A tryptophan stands at one end of a largely helical surface on the G-type lectin S-receptor-like serine/threonine-protein kinase LECRK3, from fabids. This surface is the target for a 91-residue minibinder.

Target sequence, which may be only part of the protein: MSNGSLESLLFGESRPSWNQRKEIALGTARGLLYLHEECSSQIIHCDIKPQNILLDDSFTARIADFGVAKLLKIDQTRTTTRFRGTKGYVAPKWFKSSPVTVKVDVYSYGILLLEII

Starting binder: SDDDAFRDIAAAIAILLAKLKNATPDPPDDEDDLEDDFEILTVFIKVITRLRRRGAAGGMPDDDLRALEDALRSVLGLREIVRRRMRRRRQ

The two are predicted to dock like this:
Amino acid sequence: MSNGSLESLLFGESRPSWNQRKEIALGTARGLLYLHEECSSQIIHCDIKPQNILLDDSFTARIADFGVAKLLKIDQTRTTTRFRGTKGYVAPKWFKSSPVTVKVDVYSYGILLLEII
Amino acid sequence: SDDDAFRDIAAAIAILLAKLKNATPDPPDDEDDLEDDFEILTVFIKVITRLRRRGAAGGMPDDDLRALEDALRSVLGLREIVRRRMRRRRQ
């Protein structure tokens, strides 16, 4: 993406404007809702963090890096396949053999919001 | 404007919290589900509290501050319901 990642914006020399923070928070939320609700198969990203939120020419947020994403089958709400998230953005329980649901992305989004705000 | 930004973020938080409630359509009888919900609600309480504090300092209109207060009250209430269900499961 032409404007790099959210990590670079948040932790760079210049602080993002409040309007930029708002647009990024909303763009990320819309992306998650699309993955969780609008795709034909429900997708759990599993690695939501600033490094994986990319910014286009208009500073619109786009979720990237689906390398560890999990695809749920119809009528499936959880999966027990191996979890590979990032410490600090995922509760420790999900690194153990706990079932994974869309709640893992919701938790990570909450942590992301704390860093955006 | 900054006023519109705070309202939009609060609305997005409300939508995501509603989806969390719907992500487990069965009642939360499983202790792991209740613990997940409790932790997520705790994170969002921190988010809304910070949003309200920053909004107040930045001159957010009273209507928007009230919307954040209502959202916070709702999330706190939901977490209390989850906490009580966790205690009943252990009796």
């Amino acid at each position: 993406m032409s404007n790099g990642s959210l990590e670079s914006l948040l932790f760079g020399e210049s602080r993002p404007s409040w309007n930029q923070r708002k647009e990024i928070a909303l763009g990320t939320a819309r992306g998650l809702l699309y993955l969780h609700e609008e795709c034909s198969s429900q997708i759990i990203h599993c690695d939501i963090k600033p490094q994986n939120i990319l910014l286009d020419d208009s500073f619109t947020a786009r979720i990237a890096d689906f390398g560890v994403a999990k695809l749920l089958k119809i009528d499936q709400t959880r999966t027990t396949t191996r979890f590979r998230g990032t410490k600090g953005y995922v509760a420790p329980k999900w690194f153990k053999s706990s079932p994974v649901t869309v709640k893992v992305d919701v938790y990570s989004y909450g942590i992301l919001l704390l860093e955006i705000i | 404007s900054d006023d519109d930004a705070f309202r939009d973020i609060a609305a997005a938080i409300a939508i995501l919290l509603a989806k969390l409630k719907n992500a487990t359509p069965d009642p939360p009888d499983d202790e792991d589900d209740l613990e997940d919900d409790f932790e997520i609600l705790t994170v969002f309480i921190k988010v809304i509290t910070r949003l309200r504090r920053r909004g107040a300092a930045g001159g957010m209109p009273d209507d928007d501050l009230r919307a954040l207060e209502d959202a916070l009250r709702s999330v706190l209430g939901l977490r209390e319901i989850v906490r009580r269900r966790m205690r009943r499961r252990r009796q």

All structures and binding effects described here are computed, and none has been measured.

The binder lays two helices against the target. The first runs from the target's Trp18 past Leu26 and Leu33, while the second passes the target's Lys93, Tyr107 and Leu114. Each trial edits the baseline, the best binder so far, and is compared with it.

Trial 1. Binder Ala23, in the first helix, has no steady contact with the target. What does A23V do?

Result: It comes out ahead in the prediction and joins the baseline. The valine makes no steady contact in this model either, so the contacts do not explain the gain.

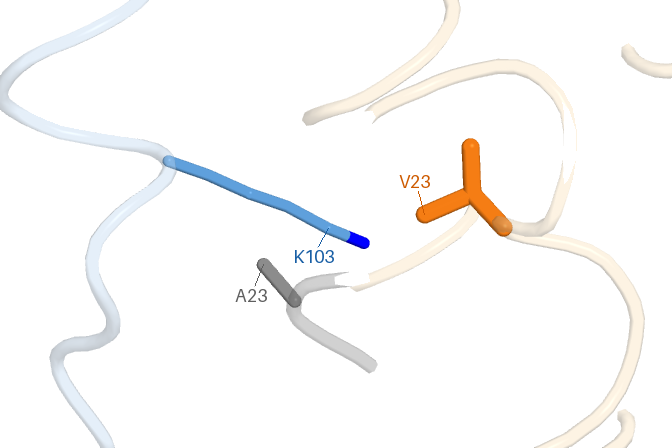
A23V near target Lys103, with the old binder laid onto the new pose, the old side chain in gray, the new one in orange and target residues in blue. These views use one predicted model apiece and draw its polar contacts as dashes; the discussion ignores those that don't recur across predictions.

Trial 2. In the second helix, binder Ile40 rests against target Lys103 and Tyr107. How does I40V fare?

Result: The prediction puts it ahead, and the edit is kept. Valine touches only Tyr107, but binder Asp36 gains a hydrogen bond to target Trp94, and binder Asp32 and Glu35 settle against target Pro99 and Lys93. A smaller side chain may let this end of the helix sit more snugly.

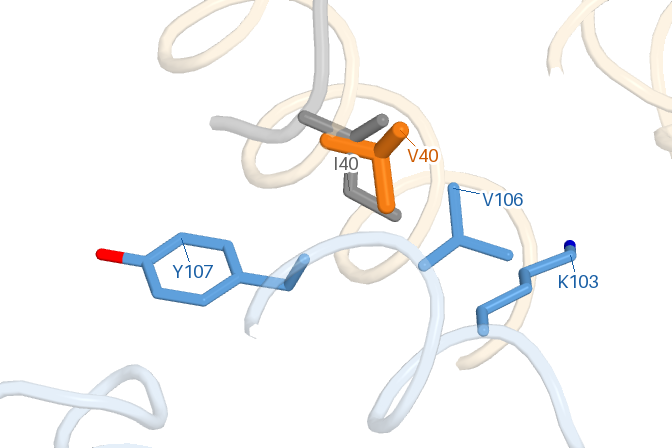
I40V beside target Lys103, Val106 and Tyr107.

Trial 3. Binder Glu35 and Asp36 both form salt bridges with target Lys93, and Asp36 also meets target Trp94 and Lys103. What follows from E35D+D36E?

Result: The pair comes out behind in the prediction. Asp35 keeps its salt bridge, whereas Glu36 retains only Trp94, and binder Asp32 loses its contacts with Lys93 and Pro99. The charges are unchanged, so side-chain length probably matters, though neither edit can be blamed alone.

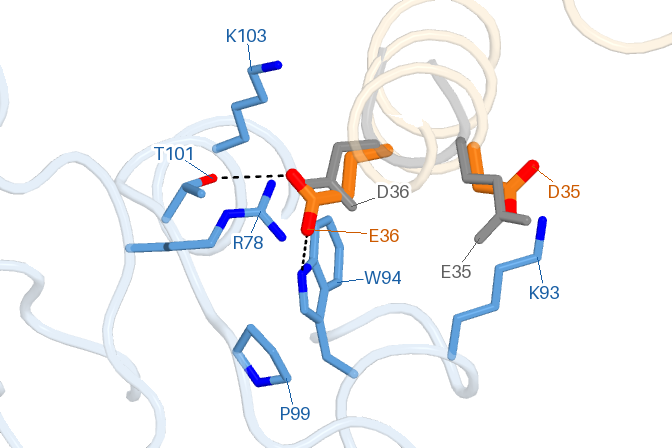
E35D+D36E among target Lys93, Trp94, Pro99 and Lys103.

Trial 4. Binder Val47 lies against target Gly110, Leu113 and Leu114. What is the effect of V47A?

Result: This design falls far behind in the prediction. Alanine still touches both leucines but no longer reaches Gly110, and the contacts gained in trial 2 disappear. Valine's branches probably fill a space that a single methyl group cannot.

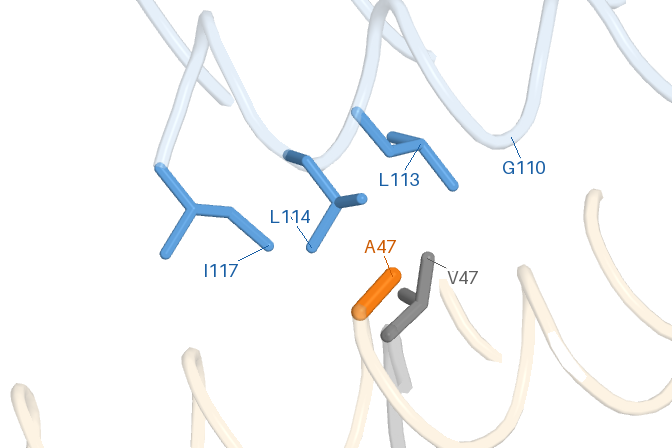
V47A facing target Gly110, Leu113 and Leu114.

Trial 5. Binder Leu16, in the first helix, touches target Val106 and Tyr109. How does L16K compare?

Result: In the prediction, lysine comes out behind. It keeps both contacts and adds target Leu32, but it likely pays for placing a charge among nonpolar neighbors with no acidic partner.

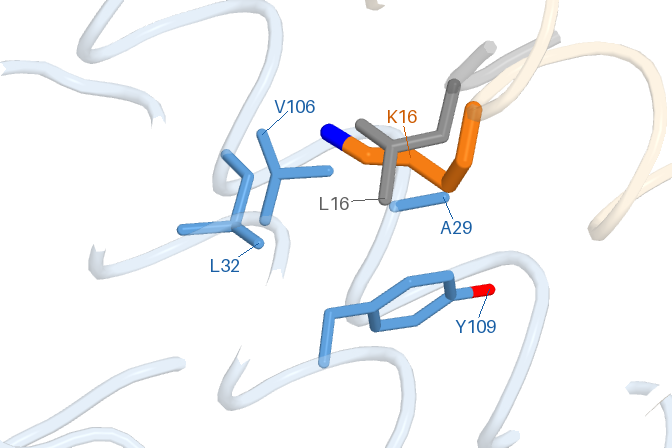
L16K near target Leu32, Val106 and Tyr109.

Trial 6. Binder Asp32 touches target Pro99 and makes a backbone hydrogen bond with target Lys93. What happens with D32W?

Result: The prediction places it far behind. Tryptophan preserves both interactions and adds target Ser98, while binder Glu35 loses its close packing with Lys93. The ring may be too bulky, or an acid may be preferable near the target's Arg78 and Lys93.

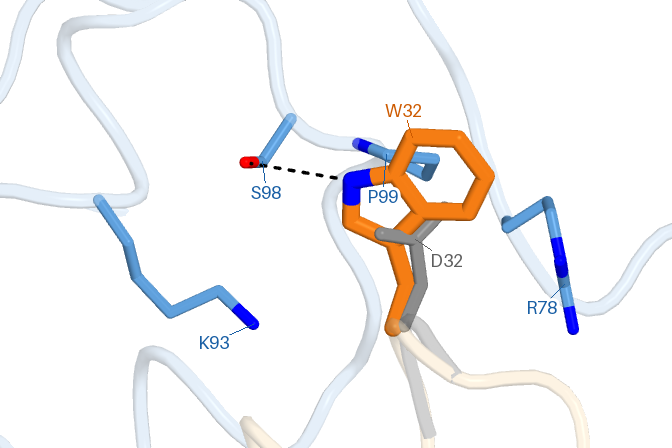
D32W with target Arg78, Lys93, Ser98 and Pro99.

Trial 7. Binder Val40 touches target Tyr107, and binder Arg54, farther along the helix, touches target Ile117. Where does V40L+R54S land?

Result: Far behind in the prediction, with no reliable placement of the binder on the target. Leucine might crowd position 40, or serine might give up useful contact, but there is no trustworthy structure to tell these apart.

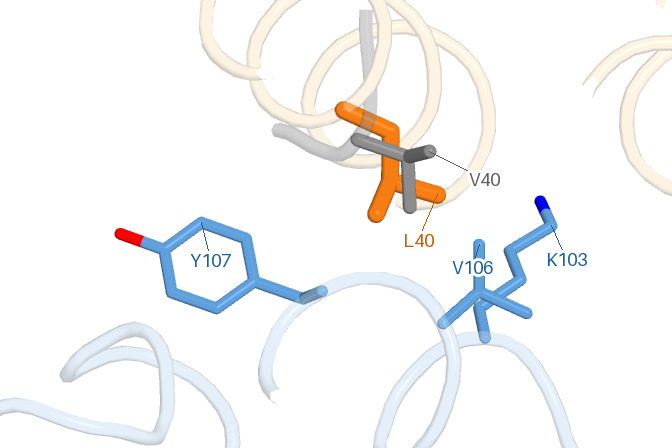
V40L, one of the two edits, with target Lys103, Val106 and Tyr107.

Trial 8. Binder Glu39 leans on target Ala91 and Tyr107. What does E39Q change?

Result: The two designs come out about level in the prediction, and the baseline stays. Glutamine keeps both contacts, suggesting that a negative charge is not needed here.

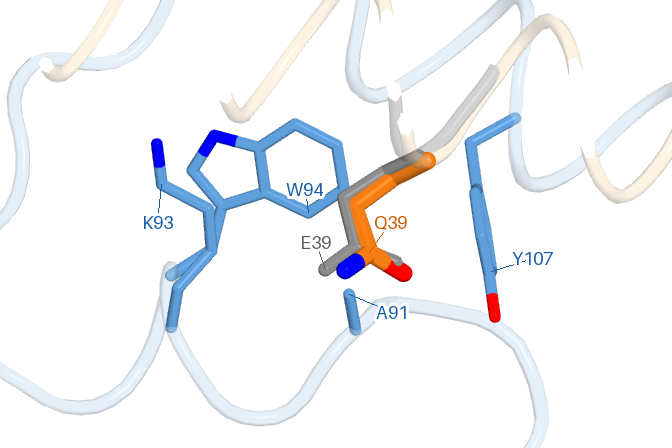
E39Q beside target Ala91, Lys93 and Tyr107.

Trial 9. Binder Ile9 sits against target Trp18 and Lys22, and binder Glu39 still meets Ala91 and Tyr107. How does I9Y+E39R perform?

Result: It comes out behind in the prediction. Tyr9 adds contacts with target Arg21 and Ile117, while Arg39 leaves Ala91 and brings its positive charge close to target Lys93. Binder Asp32 also loses hold of Lys93 and Pro99. Repulsion is a plausible cause, although the tyrosine's bulk may contribute.

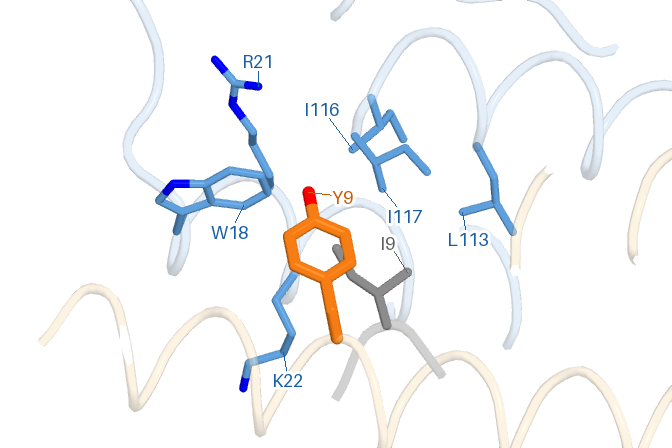
I9Y, one of the two edits, among target Trp18, Arg21, Lys22 and Ile117.

Trial 10. Binder Leu16 contacts target Val106 and Tyr109, while binder Gly58, in the second helix, has no steady partner. What comes of L16A+G58E?

Result: The pair comes out far ahead in the prediction, and both edits enter the baseline. Ala16 touches only Tyr109, and Glu58 just grazes target Trp18. Binder Ala12 now reaches target Ala25, and binder Lys19 reaches Val106. Alanine may let the first helix draw closer, and glutamate may steady the second better than flexible glycine, but their contributions cannot be separated.

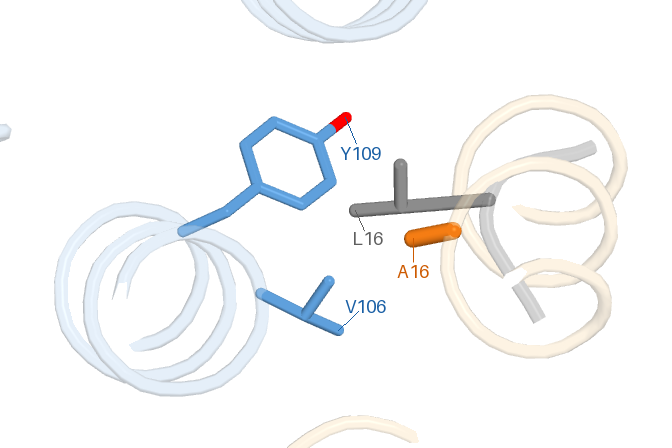
L16A, one of the two edits, facing target Val106 and Tyr109.

Trial 11. Binder Val40 rests on target Tyr107. What does V40F do?

Result: Phenylalanine ends up far behind in the prediction, and the complex has no dependable arrangement. Together with the earlier isoleucine and leucine designs, this suggests that position 40 has little spare room.

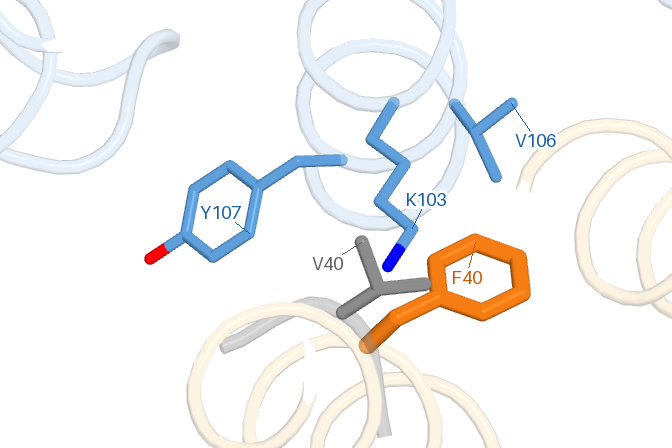
V40F with target Lys103, Val106 and Tyr107.

Trial 12. Binder Val43 meets target Tyr107, Gly110 and Ile111, and binder Leu51 meets target Ile117. How does V43Y+L51I fare?

Result: The prediction leaves it far behind. Tyr43 keeps the same partners and Ile51 adds target Leu114, but binder Asp2, Ala5 and Phe6 all lose target Trp18. The large ring may shift the binder, though the edit at 51 could share responsibility.

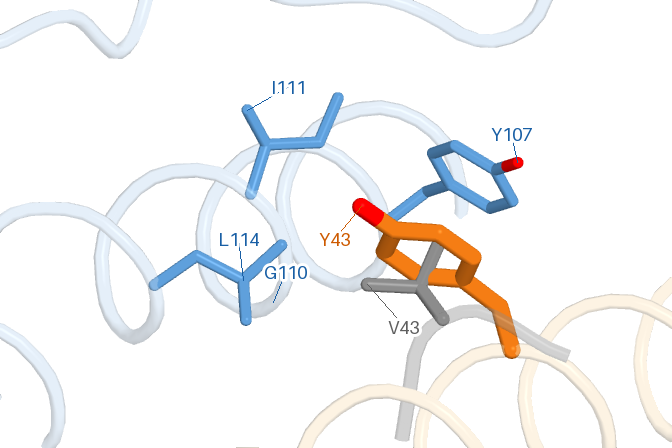
V43Y, one of the two edits, against target Tyr107, Gly110 and Ile111.

Trial 13. Binder Lys19, in the first helix, lies along target Leu33 and Val106 and hydrogen-bonds to target His36. What is the effect of K19Y?

Result: This edit comes out far behind in the prediction. Tyrosine touches all three residues, but the hydrogen bond is gone. Lysine's flexible nonpolar stem and charged tip seem to suit this mixed surface better than a rigid ring.

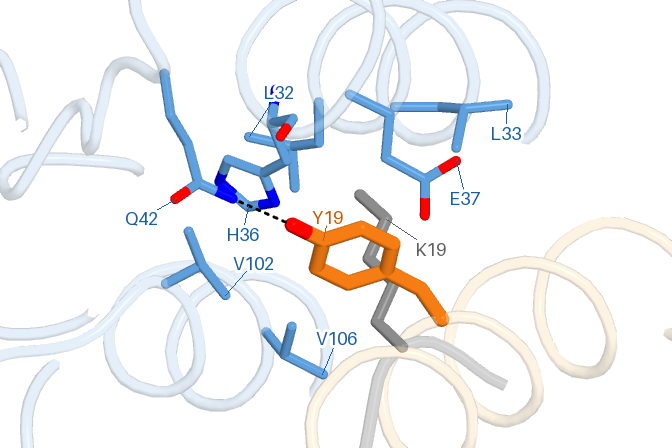
K19Y near target Leu33, His36 and Val106.

Trial 14. Binder Ala5 touches target Trp18 and Lys22, and binder Leu20 touches target Lys103. How does A5L+L20V compare?

Result: It finishes behind in the prediction. Leu5 adds target Asn19, but Val20 has no steady contact and binder Asp2 loses Trp18. Crowding at 5, shorter reach at 20, or both could be responsible.

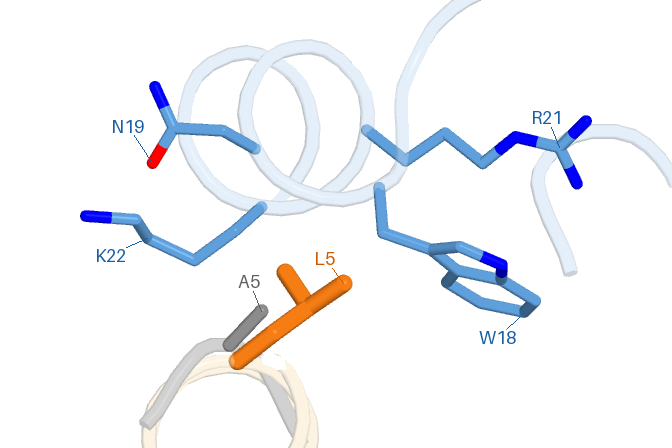
A5L, one of the two edits, beside target Trp18, Asn19 and Lys22.

Trial 15. Binder Val43 sits against target Tyr107, Gly110 and Ile111. What happens with V43T?

Result: The prediction puts threonine far behind. It keeps Gly110 and Ile111 but loses Tyr107. Threonine is close to valine in shape, so the likely problem is a hydroxyl replacing a methyl in a nonpolar spot.

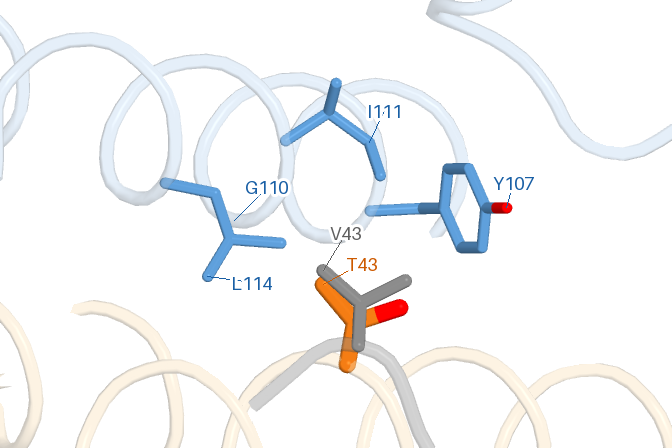
V43T facing target Tyr107, Gly110 and Ile111.

Trial 16. Binder Lys19 spans target Leu33 and Val106, with a hydrogen bond to His36. Where does K19W land?

Result: It comes out far behind in the prediction. Tryptophan adds target Leu32 but loses His36, and binder Phe44 parts from target Tyr109. As with tyrosine, extra aromatic surface apparently cannot replace lysine's charge, flexibility and hydrogen bond.

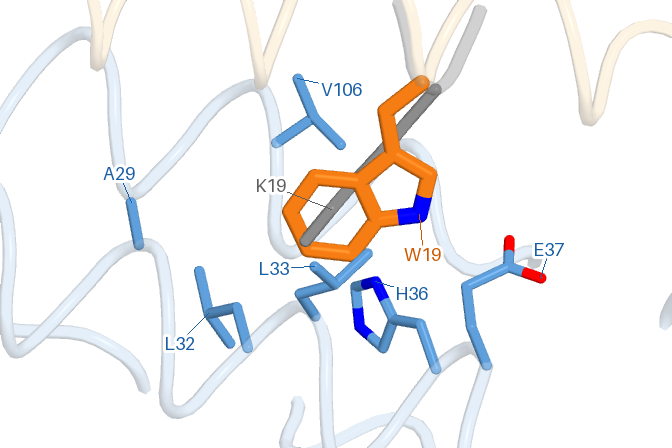
K19W among target Leu32, Leu33, His36 and Val106.

Trial 17. Binder Asp32 meets target Pro99 and shares a backbone hydrogen bond with target Lys93. What does D32E change?

Result: The prediction is about even, so the baseline keeps aspartate. Glutamate retains Pro99 but loses the hydrogen bond. Since tryptophan kept that bond and fell far behind, charge or modest size probably matters more here.

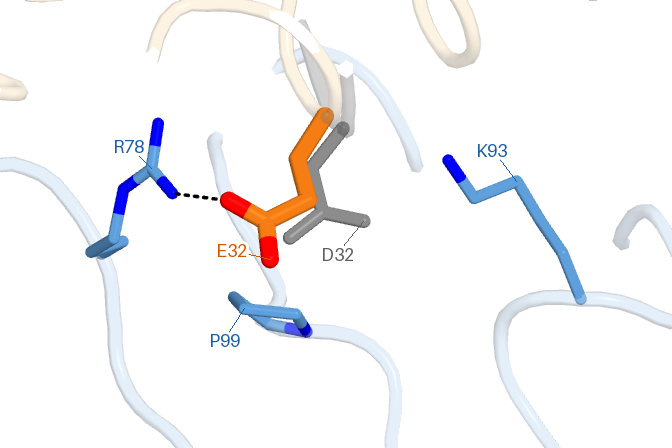
D32E near target Arg78, Lys93 and Pro99.

The best design overall carries L16A+A23V+I40V+G58E and comes out far ahead of the starting binder in the prediction. Its interface is modelled with confidence, and binder Val23 now touches target Val102 and Lys103.

Final binder: SDDDAFRDIAAAIAIALAKLKNVTPDPPDDEDDLEDDFEVLTVFIKVITRLRRRGAAEGMPDDDLRALEDALRSVLGLREIVRRRMRRRRQ

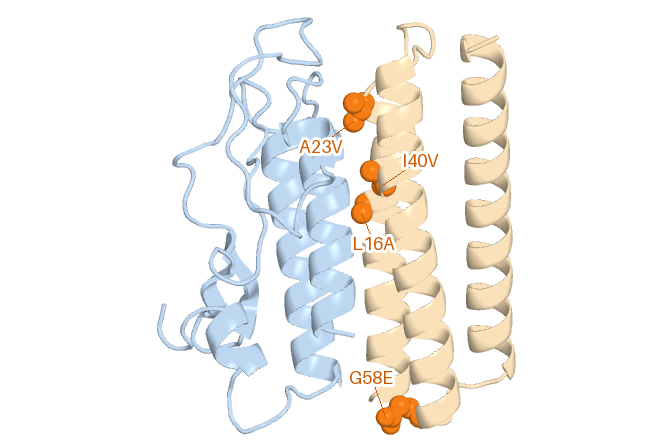
The whole final complex, with the target in pale blue, the binder in pale orange and side chains that differ from the start as orange spheres.

Against this target, the predictions favor compact nonpolar side chains along the binder's second helix. Valines at 40, 43 and 47 cover the target from Tyr107 to Leu114. Avoid more bulk at 40, a hydroxyl at 43 and shrinking 47 to alanine.

On the first helix, they favor valine at 23 and lysine rather than an aromatic ring at 19, facing target Leu33, His36 and Val106. Position 16 does poorly with lysine and best with alanine, which was tested only together with Glu58. Binder Ala5, Phe6 and Ile9 cover target Trp18, and the designs with larger residues at 5 or 9 fall behind, though each carries a second edit.

Near target Arg78, Lys93 and Lys103, the predictions favor keeping the binder's acidic cluster, with either acid at 32, glutamate at 35 and aspartate at 36. Position 39 accepts neutral glutamine, but a positive charge there is suspect, and tryptophan at 32 is best avoided. Across the site, a close fit with suitable chemistry is predicted to matter more than reaching additional target residues.